Mutating a minibinder against a DUF488 domain-containing protein

We start with a helical minibinder of 67 residues, which lays its first helix across a largely helical face of its target, a DUF488 domain-containing protein. Every structure here is predicted, and every outcome is computed from those structures rather than measured.

Here is the target: MTDRIRTRRIHDPVSDDDGYRVLVDRVWPRGISKQAAALDEWCRELAPSTELRKWFGHDPERWQGFREAYRDELAQCPEALSRLMEQMEKGRVTLLYSASDREHNQAVVLAEVLAQEWAETMGPNESSSPVCYADQVRDTGANRG

And here is the starting design: SAILFHYLVMLHYLYYKFERLGYLKEAEQVKKVLEELEKIKDIEEKTEVAVEYGKKYKPIMEEKEAQ

The predicted pose of the binder on its target:
């Protein structure tokens, strides 16, 4: 799964390993032309809402709240997520973003969601165990992560 | 709920894959299930239906891929 999804800044040089290139910003990034971006898809549908993006404002103290709220928004978009999962079957999908923070942005959260759903859908027990890592041996209750 | 979300994602994925691979009968069947699911307002009922059909169509896709 990790080989099929990754994140990159849209301003990074295009790589022949990128596969299907998807921008997940709602507004077109400054300082890059459409030709230079070489996108396969501009997926505004999966970008965070304008309200959530403005609330987050790239504030590190709001990162966990952003992750939770954005995951809730993504839960309303199963069709678009599934479309990207179908692309992941064909090859790597690279989620592109314009934010300068490479670790705390929407593409990181979306990649985590897609990777989890990919593993649960492709695993031997998807139809009976939708949250597969809940079956791990960490049944202490205190350190569930 | 996480269960409903997973099965909705699974059913949409199965629809795209059946369609891409040319299993148009199965694709149409899953599409109708997805249309019926959109009409269900009760989350518990919606979850039960999504799980039922996910468990029905996932093995059908796996069987076709094994051939």
């Amino acid at each position: 799964m990790t080989d099929r999804i990754r994140t990159r800044r849209i301003h990074d040089p295009v790589s022949d390993d990128d596969g299907y290139r998807v921008l997940v910003d709602r507004v077109w990034p400054r300082g890059i032309s459409k030709q230079a971006a070489a996108l396969d898809e501009w997926c505004r549908e999966l970008a965070p809402s304008t309200e959530l993006r403005k609330w987050f404002g790239h504030d590190p103290e709001r990162w966990q709240g952003f992750r939770e709220a954005y995951r809730d928004e993504l839960a309303q978009c199963p069709e678009a997520l599934s479309r990207l999962m179908e692309q992941m079957e064909k090859g790597r999908v690279t989620l592109l973003y314009s934010a300068s923070d490479r670790e705390h942005n929407q593409a990181v959260v979306l990649a985590e969601v897609l990777a989890q759903e990919w593993a649960e859908t492709m695993g031997p027990n998807e139809s009976s165990s939708p949250v597969c890592y809940a079956d791990q041996v960490r049944d202490t209750g205190a350190n569930r992560g | 709920s996480a269960i409903l979300f997973h099965y909705l994602v699974m059913l949409h994925y199965l629809y795209y894959k059946f369609e891409r691979l040319g299993y148009l009968k199965e694709a149409e069947q899953v599409k109708k299930v997805l249309e019926e699911l959109e009409k269900i307002k009760d989350i518990e009922e919606k979850t039960e239906v999504a799980v039922e059909y996910g468990k029905k169509y996932k093995p059908i896709m796996e069987e076709k891929e094994a051939q």

Let's walk along that helix. The binder's Phe5, Leu8, Val9 and Tyr13 cover a nonpolar strip that includes target Ala75, Pro78, Leu81 and Met85, while binder His6 hydrogen-bonds to target Glu117. The binder's His12 and Tyr16 lie by target Glu79. Further along, binder Lys17 forms a salt bridge with target Glu89, and binder Arg20 with both Glu86 and Glu89. From the binder's third helix, Lys58 reaches the backbone of target Thr121.

All mutations are in the binder. Each mutant is made from, and compared with, the best design so far, which I'll call the incumbent.

We begin with Tyr16Phe, which is predicted to make the design bind better. The tyrosine hydrogen-bonds to target Glu79 and rests against Ser82 and Arg83. Phenylalanine gives up the hydroxyl and its bond, but packs against all three residues. I infer that the ring is what matters here, since an exposed hydrogen bond often gains little over bonding to water. This becomes the incumbent.

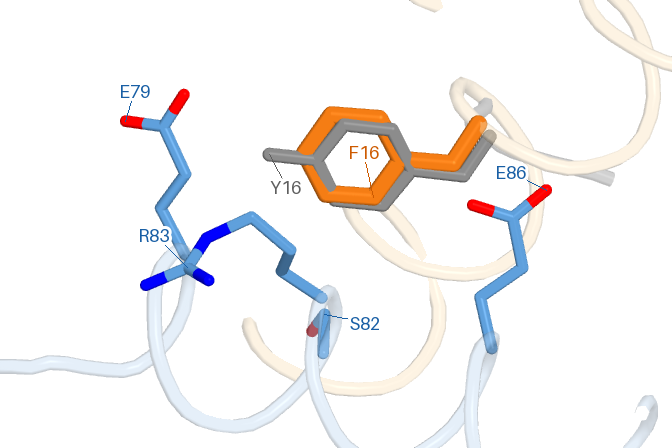
Tyr16Phe, with the old side chain in gray, the new one in orange, and target Glu79, Ser82, Arg83 and Glu86 in blue. Each close-up shows one of several predicted models, with close polar atoms joined by dashes; the discussion ignores those that don't recur across predictions.

For His12Tyr + Ile43Pro, the computed verdict on binding is favorable. Tyrosine lies against target Pro78 and Glu79, just as histidine does, and position 43, in the binder's third helix, has no lasting contact with the target in either form. A larger ring may cover the target's proline better, but we can't divide the credit. Both mutations carry forward.

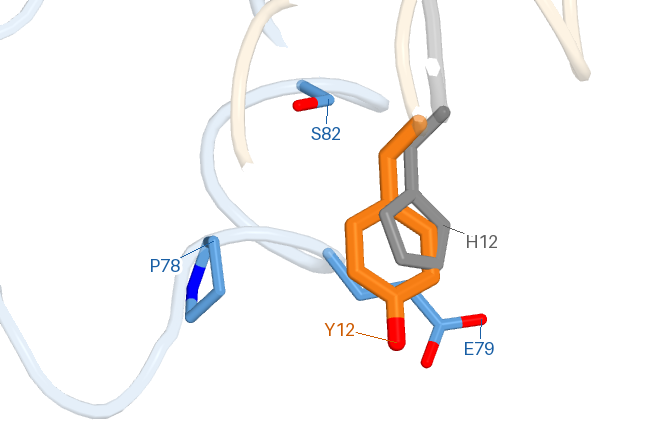
His12Tyr beside target Pro78, Glu79 and Ser82.

Phe5Tyr, placed in the incumbent, shifts predicted binding unfavorably. Phenylalanine touches target Ala75, Leu81 and Glu117. Tyrosine leaves Glu117, picks up Leu74 and Pro78, and hydrogen-bonds to the Leu74 backbone, while binder Val9 gains some packing too. So added contacts need not help; perhaps this partly nonpolar site accommodates a hydroxyl only at a cost. We keep the incumbent.

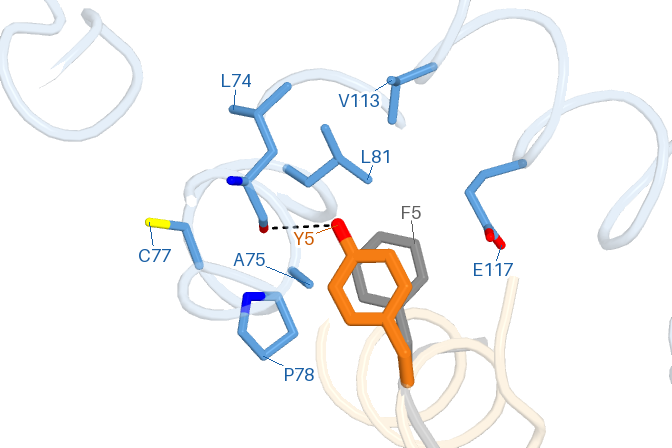
Phe5Tyr among target Leu74, Ala75, Pro78, Leu81 and Glu117.

Against the target, the Val9Ser + Lys58Arg mutant is expected to perform far worse than the incumbent. Valine sits on target Pro78 and Met85, with a backbone hydrogen bond to Ser82, and lysine bonds to the backbone of target Thr121. The mutant can't be placed reliably, so we have no new contacts to read. I suspect the loss of valine's nonpolar surface, though the arginine may contribute.

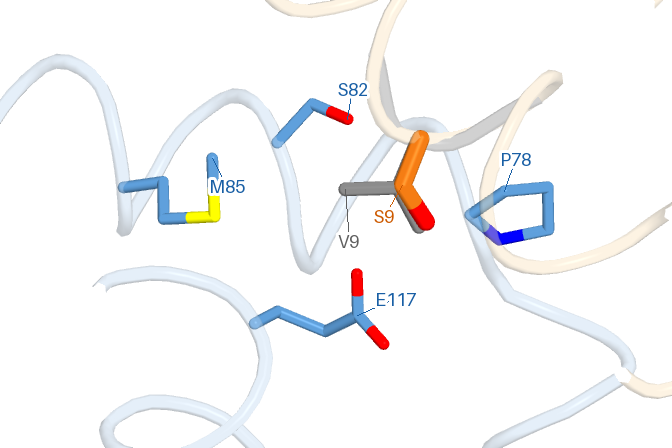
Val9Ser laid onto the incumbent's pose, with target Pro78, Ser82, Met85 and Glu117.

Val9Lys + Tyr13Arg makes the modelled binding much weaker. In the incumbent, Tyr13 spreads over target Met85, Glu86, Thr121 and Met122 and hydrogen-bonds to Glu89, sharing Met85 with binder Val9. With both replaced, no trustworthy arrangement emerges. Despite the glutamates nearby, positive charges seem a poor substitute for this central packing.

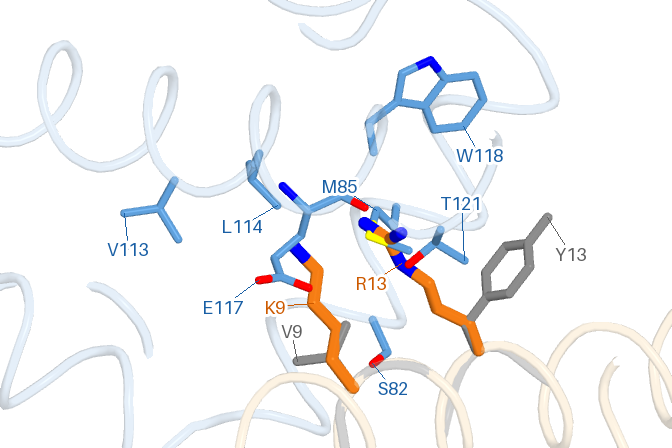
Val9Lys + Tyr13Arg laid onto the incumbent's pose, near target Ser82, Met85, Glu117 and Thr121.

When Phe5Asn + Tyr13Lys is evaluated for binding, the prediction is strongly unfavorable. The pair removes the ring next to target Leu81 and the ring over target Met85, and the binder's position becomes uncertain. A short amide and a flexible cation probably cover those surfaces poorly, although we can't say which loss matters more.

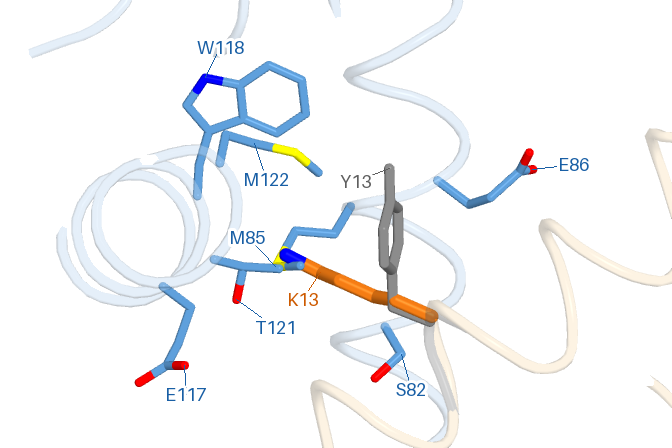
Tyr13Lys laid onto the incumbent's pose, near target Met85, Glu86, Thr121 and Met122.

Putting Phe16His + Lys17Arg into the incumbent shifts computed binding sharply for the worse. Arginine preserves lysine's salt bridge to target Glu89. But where the incumbent's Phe16 presses on target Glu79, Ser82, Arg83 and Glu86, histidine only grazes the surface. The binder moves, gaining some packing near the start of its helix and losing the backbone hydrogen bond between Val9 and target Ser82. The smaller, more polar ring looks the likelier cause, but it isn't tested alone.

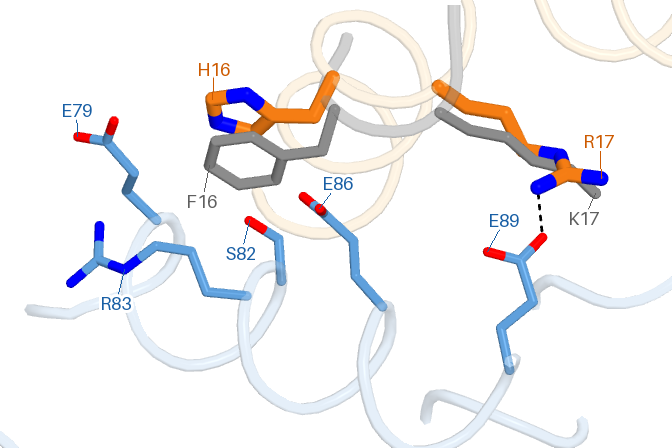
Phe16His + Lys17Arg with target Glu79, Ser82, Arg83, Glu86 and Glu89.

The Tyr12Phe mutant is predicted to perform on par with the incumbent. Either ring lies against target Pro78 and Glu79, and because this is a single mutation, we can reasonably infer that the hydroxyl adds little. With no clear gain, Tyr12 stays.

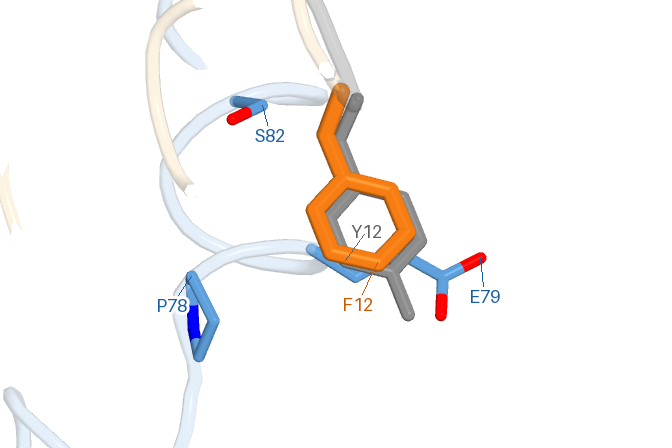
Tyr12Phe beside target Pro78, Glu79 and Ser82.

Arg20Asp + Lys55His makes the design bind far worse in the prediction. Arginine forms salt bridges with target Glu86 and Glu89, despite the nearby positive charge of target Lys90. Aspartate loses these and sets a negative charge beside Glu86. The binder shifts, and its Phe16 also loses touch with Glu86. Binder position 55 makes no persistent contact either way, so the charge reversal is the natural explanation.

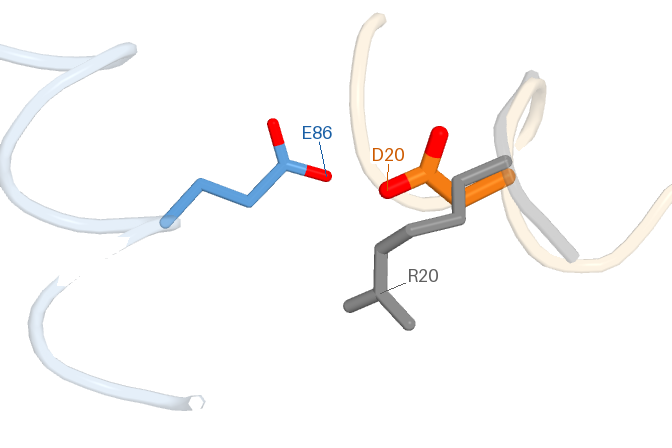
Arg20Asp near target Glu86, with the old binder laid onto the new pose.

For Leu8Ile + Tyr12Phe, the call on predicted binding is neutral. The binder settles differently, yet isoleucine meets target Pro78 as leucine does, and the ring still covers Pro78 and Glu79. This patch appears to tolerate conservative nonpolar swaps. Neither is carried forward.

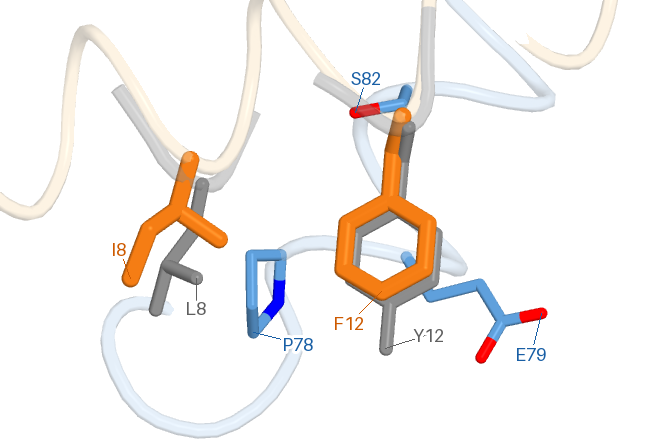
Leu8Ile + Tyr12Phe with target Pro78, Glu79 and Ser82.

Ala2Pro + Pro43Glu, placed in the incumbent, leaves modelled binding about where it is. Alanine just brushes target Val137 and Asn143, whereas proline rests on target Tyr133, and binder Ile3 picks up target Pro130. Binder position 43 still has no regular partner on the target. These peripheral contacts bring no evident net benefit, and the incumbent stands.

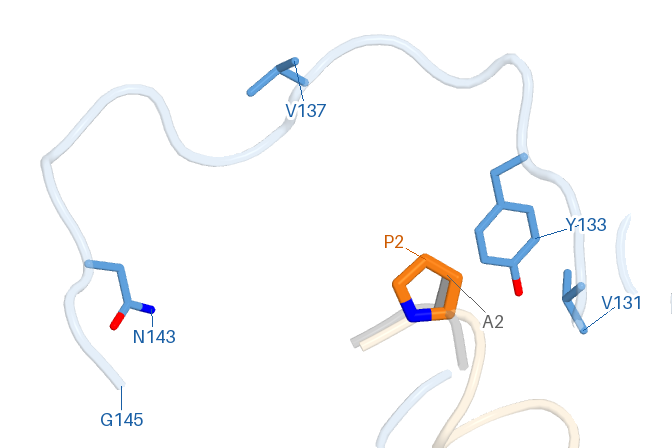
Ala2Pro with target Val131, Tyr133, Val137 and Asn143.

Against the target, Arg20Tyr + Glu62Phe is computed to perform worse than the incumbent. Tyrosine hardly reaches target Glu86, and the arginine's salt bridges are gone. The repositioned binder does gain contacts: Phe62 meets target Met122, where the glutamate has no stable contact, and binder Lys58 bonds to the backbone of target Glu120. My reading is that these don't repay the lost charge pairing.

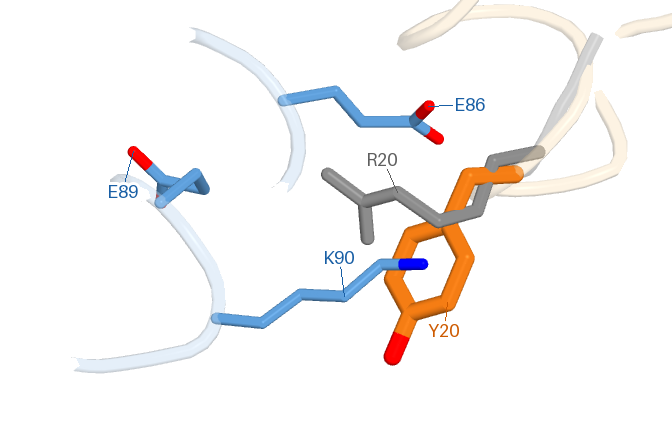
Arg20Tyr with target Glu86, Glu89 and Lys90.

Ala2Leu + Phe5Ile is expected to make binding much worse. Leucine finds target Tyr133, but isoleucine keeps only target Ala75, giving up phenylalanine's contacts with Leu81 and Glu117, and the binder moves. Isoleucine is shorter and branches close to the backbone, so position 5 may need reach as well as nonpolar character. The leucine's share remains unknown.

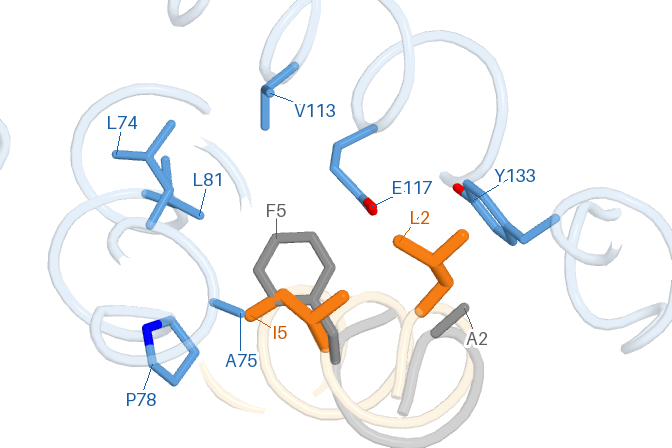
Ala2Leu + Phe5Ile with target Ala75, Leu81, Glu117 and Tyr133.

We evaluate Val9Asp + Lys55Leu, and the predicted effect on binding is heavily unfavorable. No dependable placement is found. Lys55 has no sustained contact to lose, whereas aspartate would put a charge where valine covers target Pro78 and Met85, near the acidic Glu117. That fits the serine and lysine results at position 9, though each comes with a second mutation.

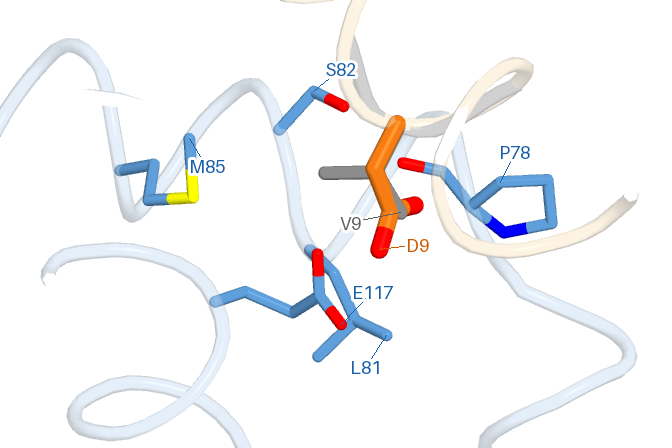
Val9Asp laid onto the incumbent's pose, among target Pro78, Leu81, Met85 and Glu117.

Phe5Tyr + Tyr7Leu, introduced into the incumbent, lowers predicted binding by a wide margin. This time Tyr5 keeps phenylalanine's partners, target Ala75, Leu81 and Glu117, while Leu7 loses a faint contact with target Ser129. The pose changes, and binder Lys58 lets go of the target's Thr121 backbone. Phe5Tyr is unfavorable alone, but the contacts don't clearly explain the larger drop.

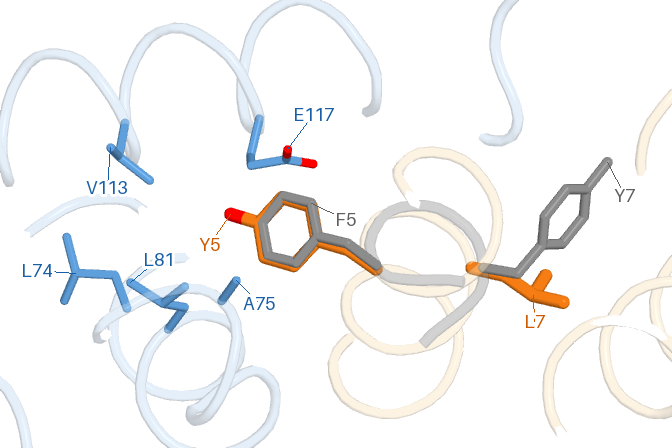
Phe5Tyr + Tyr7Leu with target Ala75, Leu81 and Glu117, the old binder laid onto the new pose.

The Phe5Met + Glu45Lys mutant is predicted to outperform the incumbent against the target. Methionine keeps target Ala75 and Glu117, and target Leu81 is now covered by binder Val9 instead. Binder Phe16 loses target Glu86, and position 45 makes no consistent contact before or after. A long, flexible side chain may let the helix seat more comfortably, or the added positive charge may suit this acidic surface from a distance; the contacts don't settle it. We carry both forward.

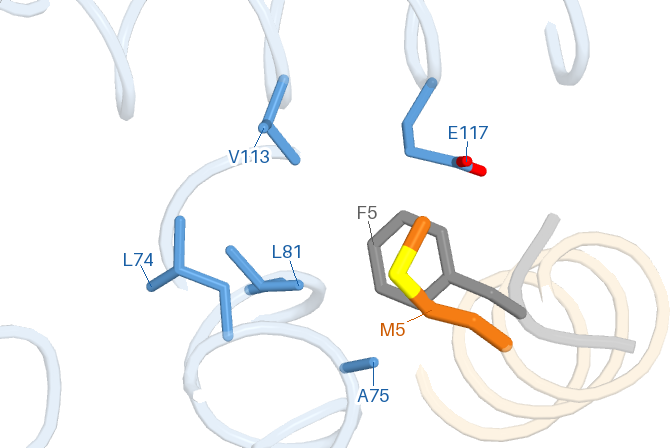
Phe5Met among target Leu74, Ala75, Leu81, Val113 and Glu117.

Arg20Asp + Lys58Ile makes this new incumbent's computed binding far worse. The pair removes the side chains that bridge to target Glu86 and Glu89 and hydrogen-bond to the Thr121 backbone, and the mutant has no convincing docked position. Repulsion between aspartate and the glutamates is again plausible, possibly compounded by losing the lysine.

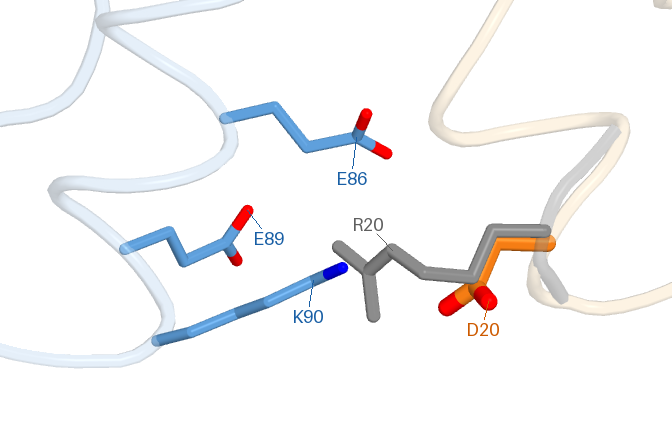
Arg20Asp laid onto the incumbent's pose, with target Glu86, Glu89 and Lys90.

For Leu8Met + Tyr12Met, the modelled effect on binding is very unfavorable. Both methionines still touch target Pro78, and Met12 keeps Glu79 and adds Ser82. But the binder shifts: Val9 loses its backbone bond with target Ser82, Phe16 leaves target Arg83, and Lys17 no longer packs against target Glu89, although Lys58 gains a backbone bond to target Glu120. Perhaps a ring and a branched side chain hold the helix in register better than two flexible chains.

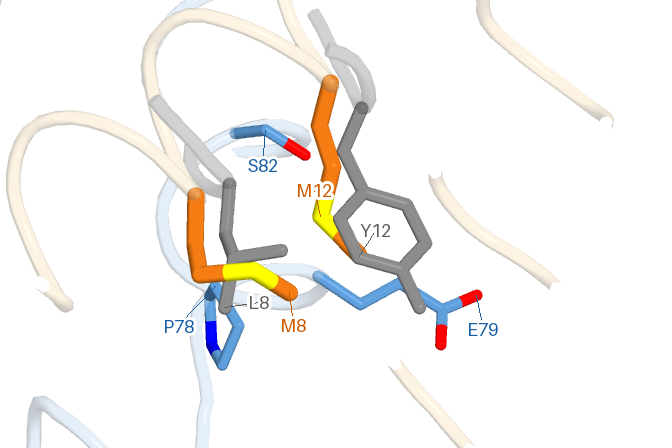
Leu8Met + Tyr12Met with target Pro78, Glu79 and Ser82.

That leaves Phe5Met + His12Tyr + Tyr16Phe + Ile43Pro + Glu45Lys as the best design overall. It is predicted to bind far better than the start, and its interface is modelled with confidence.

Here is its sequence: SAILMHYLVMLYYLYFKFERLGYLKEAEQVKKVLEELEKIKDPEKKTEVAVEYGKKYKPIMEEKEAQ

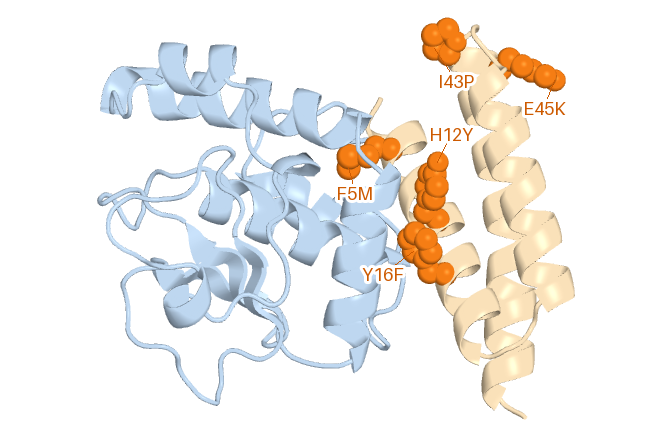
The whole final complex, with the target in pale blue, the binder in pale orange, and the side chains that differ from the start as orange spheres.

So what does this target want? The predictions favor a helix with a nonpolar center, with Val9 and Tyr13 covering the target from Pro78 through Met85 to Met122. At binder position 5 they favor a nonpolar side chain with reach, methionine or phenylalanine. Around target Pro78 and Glu79, they accept leucine or isoleucine at binder position 8 and tyrosine or phenylalanine at 12, and prefer phenylalanine at 16. At the edges, the favored design keeps positive charges at 17 and 20 facing target Glu86 and Glu89, along with hydrogen bonds from binder His6 to target Glu117 and from binder Lys58 to target Thr121.

The predictions argue against polar or charged residues at binder position 9, positive charges at 13, tyrosine or short side chains at 5, histidine at 16, methionines at 8 and 12 together, and aspartate or tyrosine at 20. Most of those warnings come from paired mutations, so give the most weight to the patterns that recur.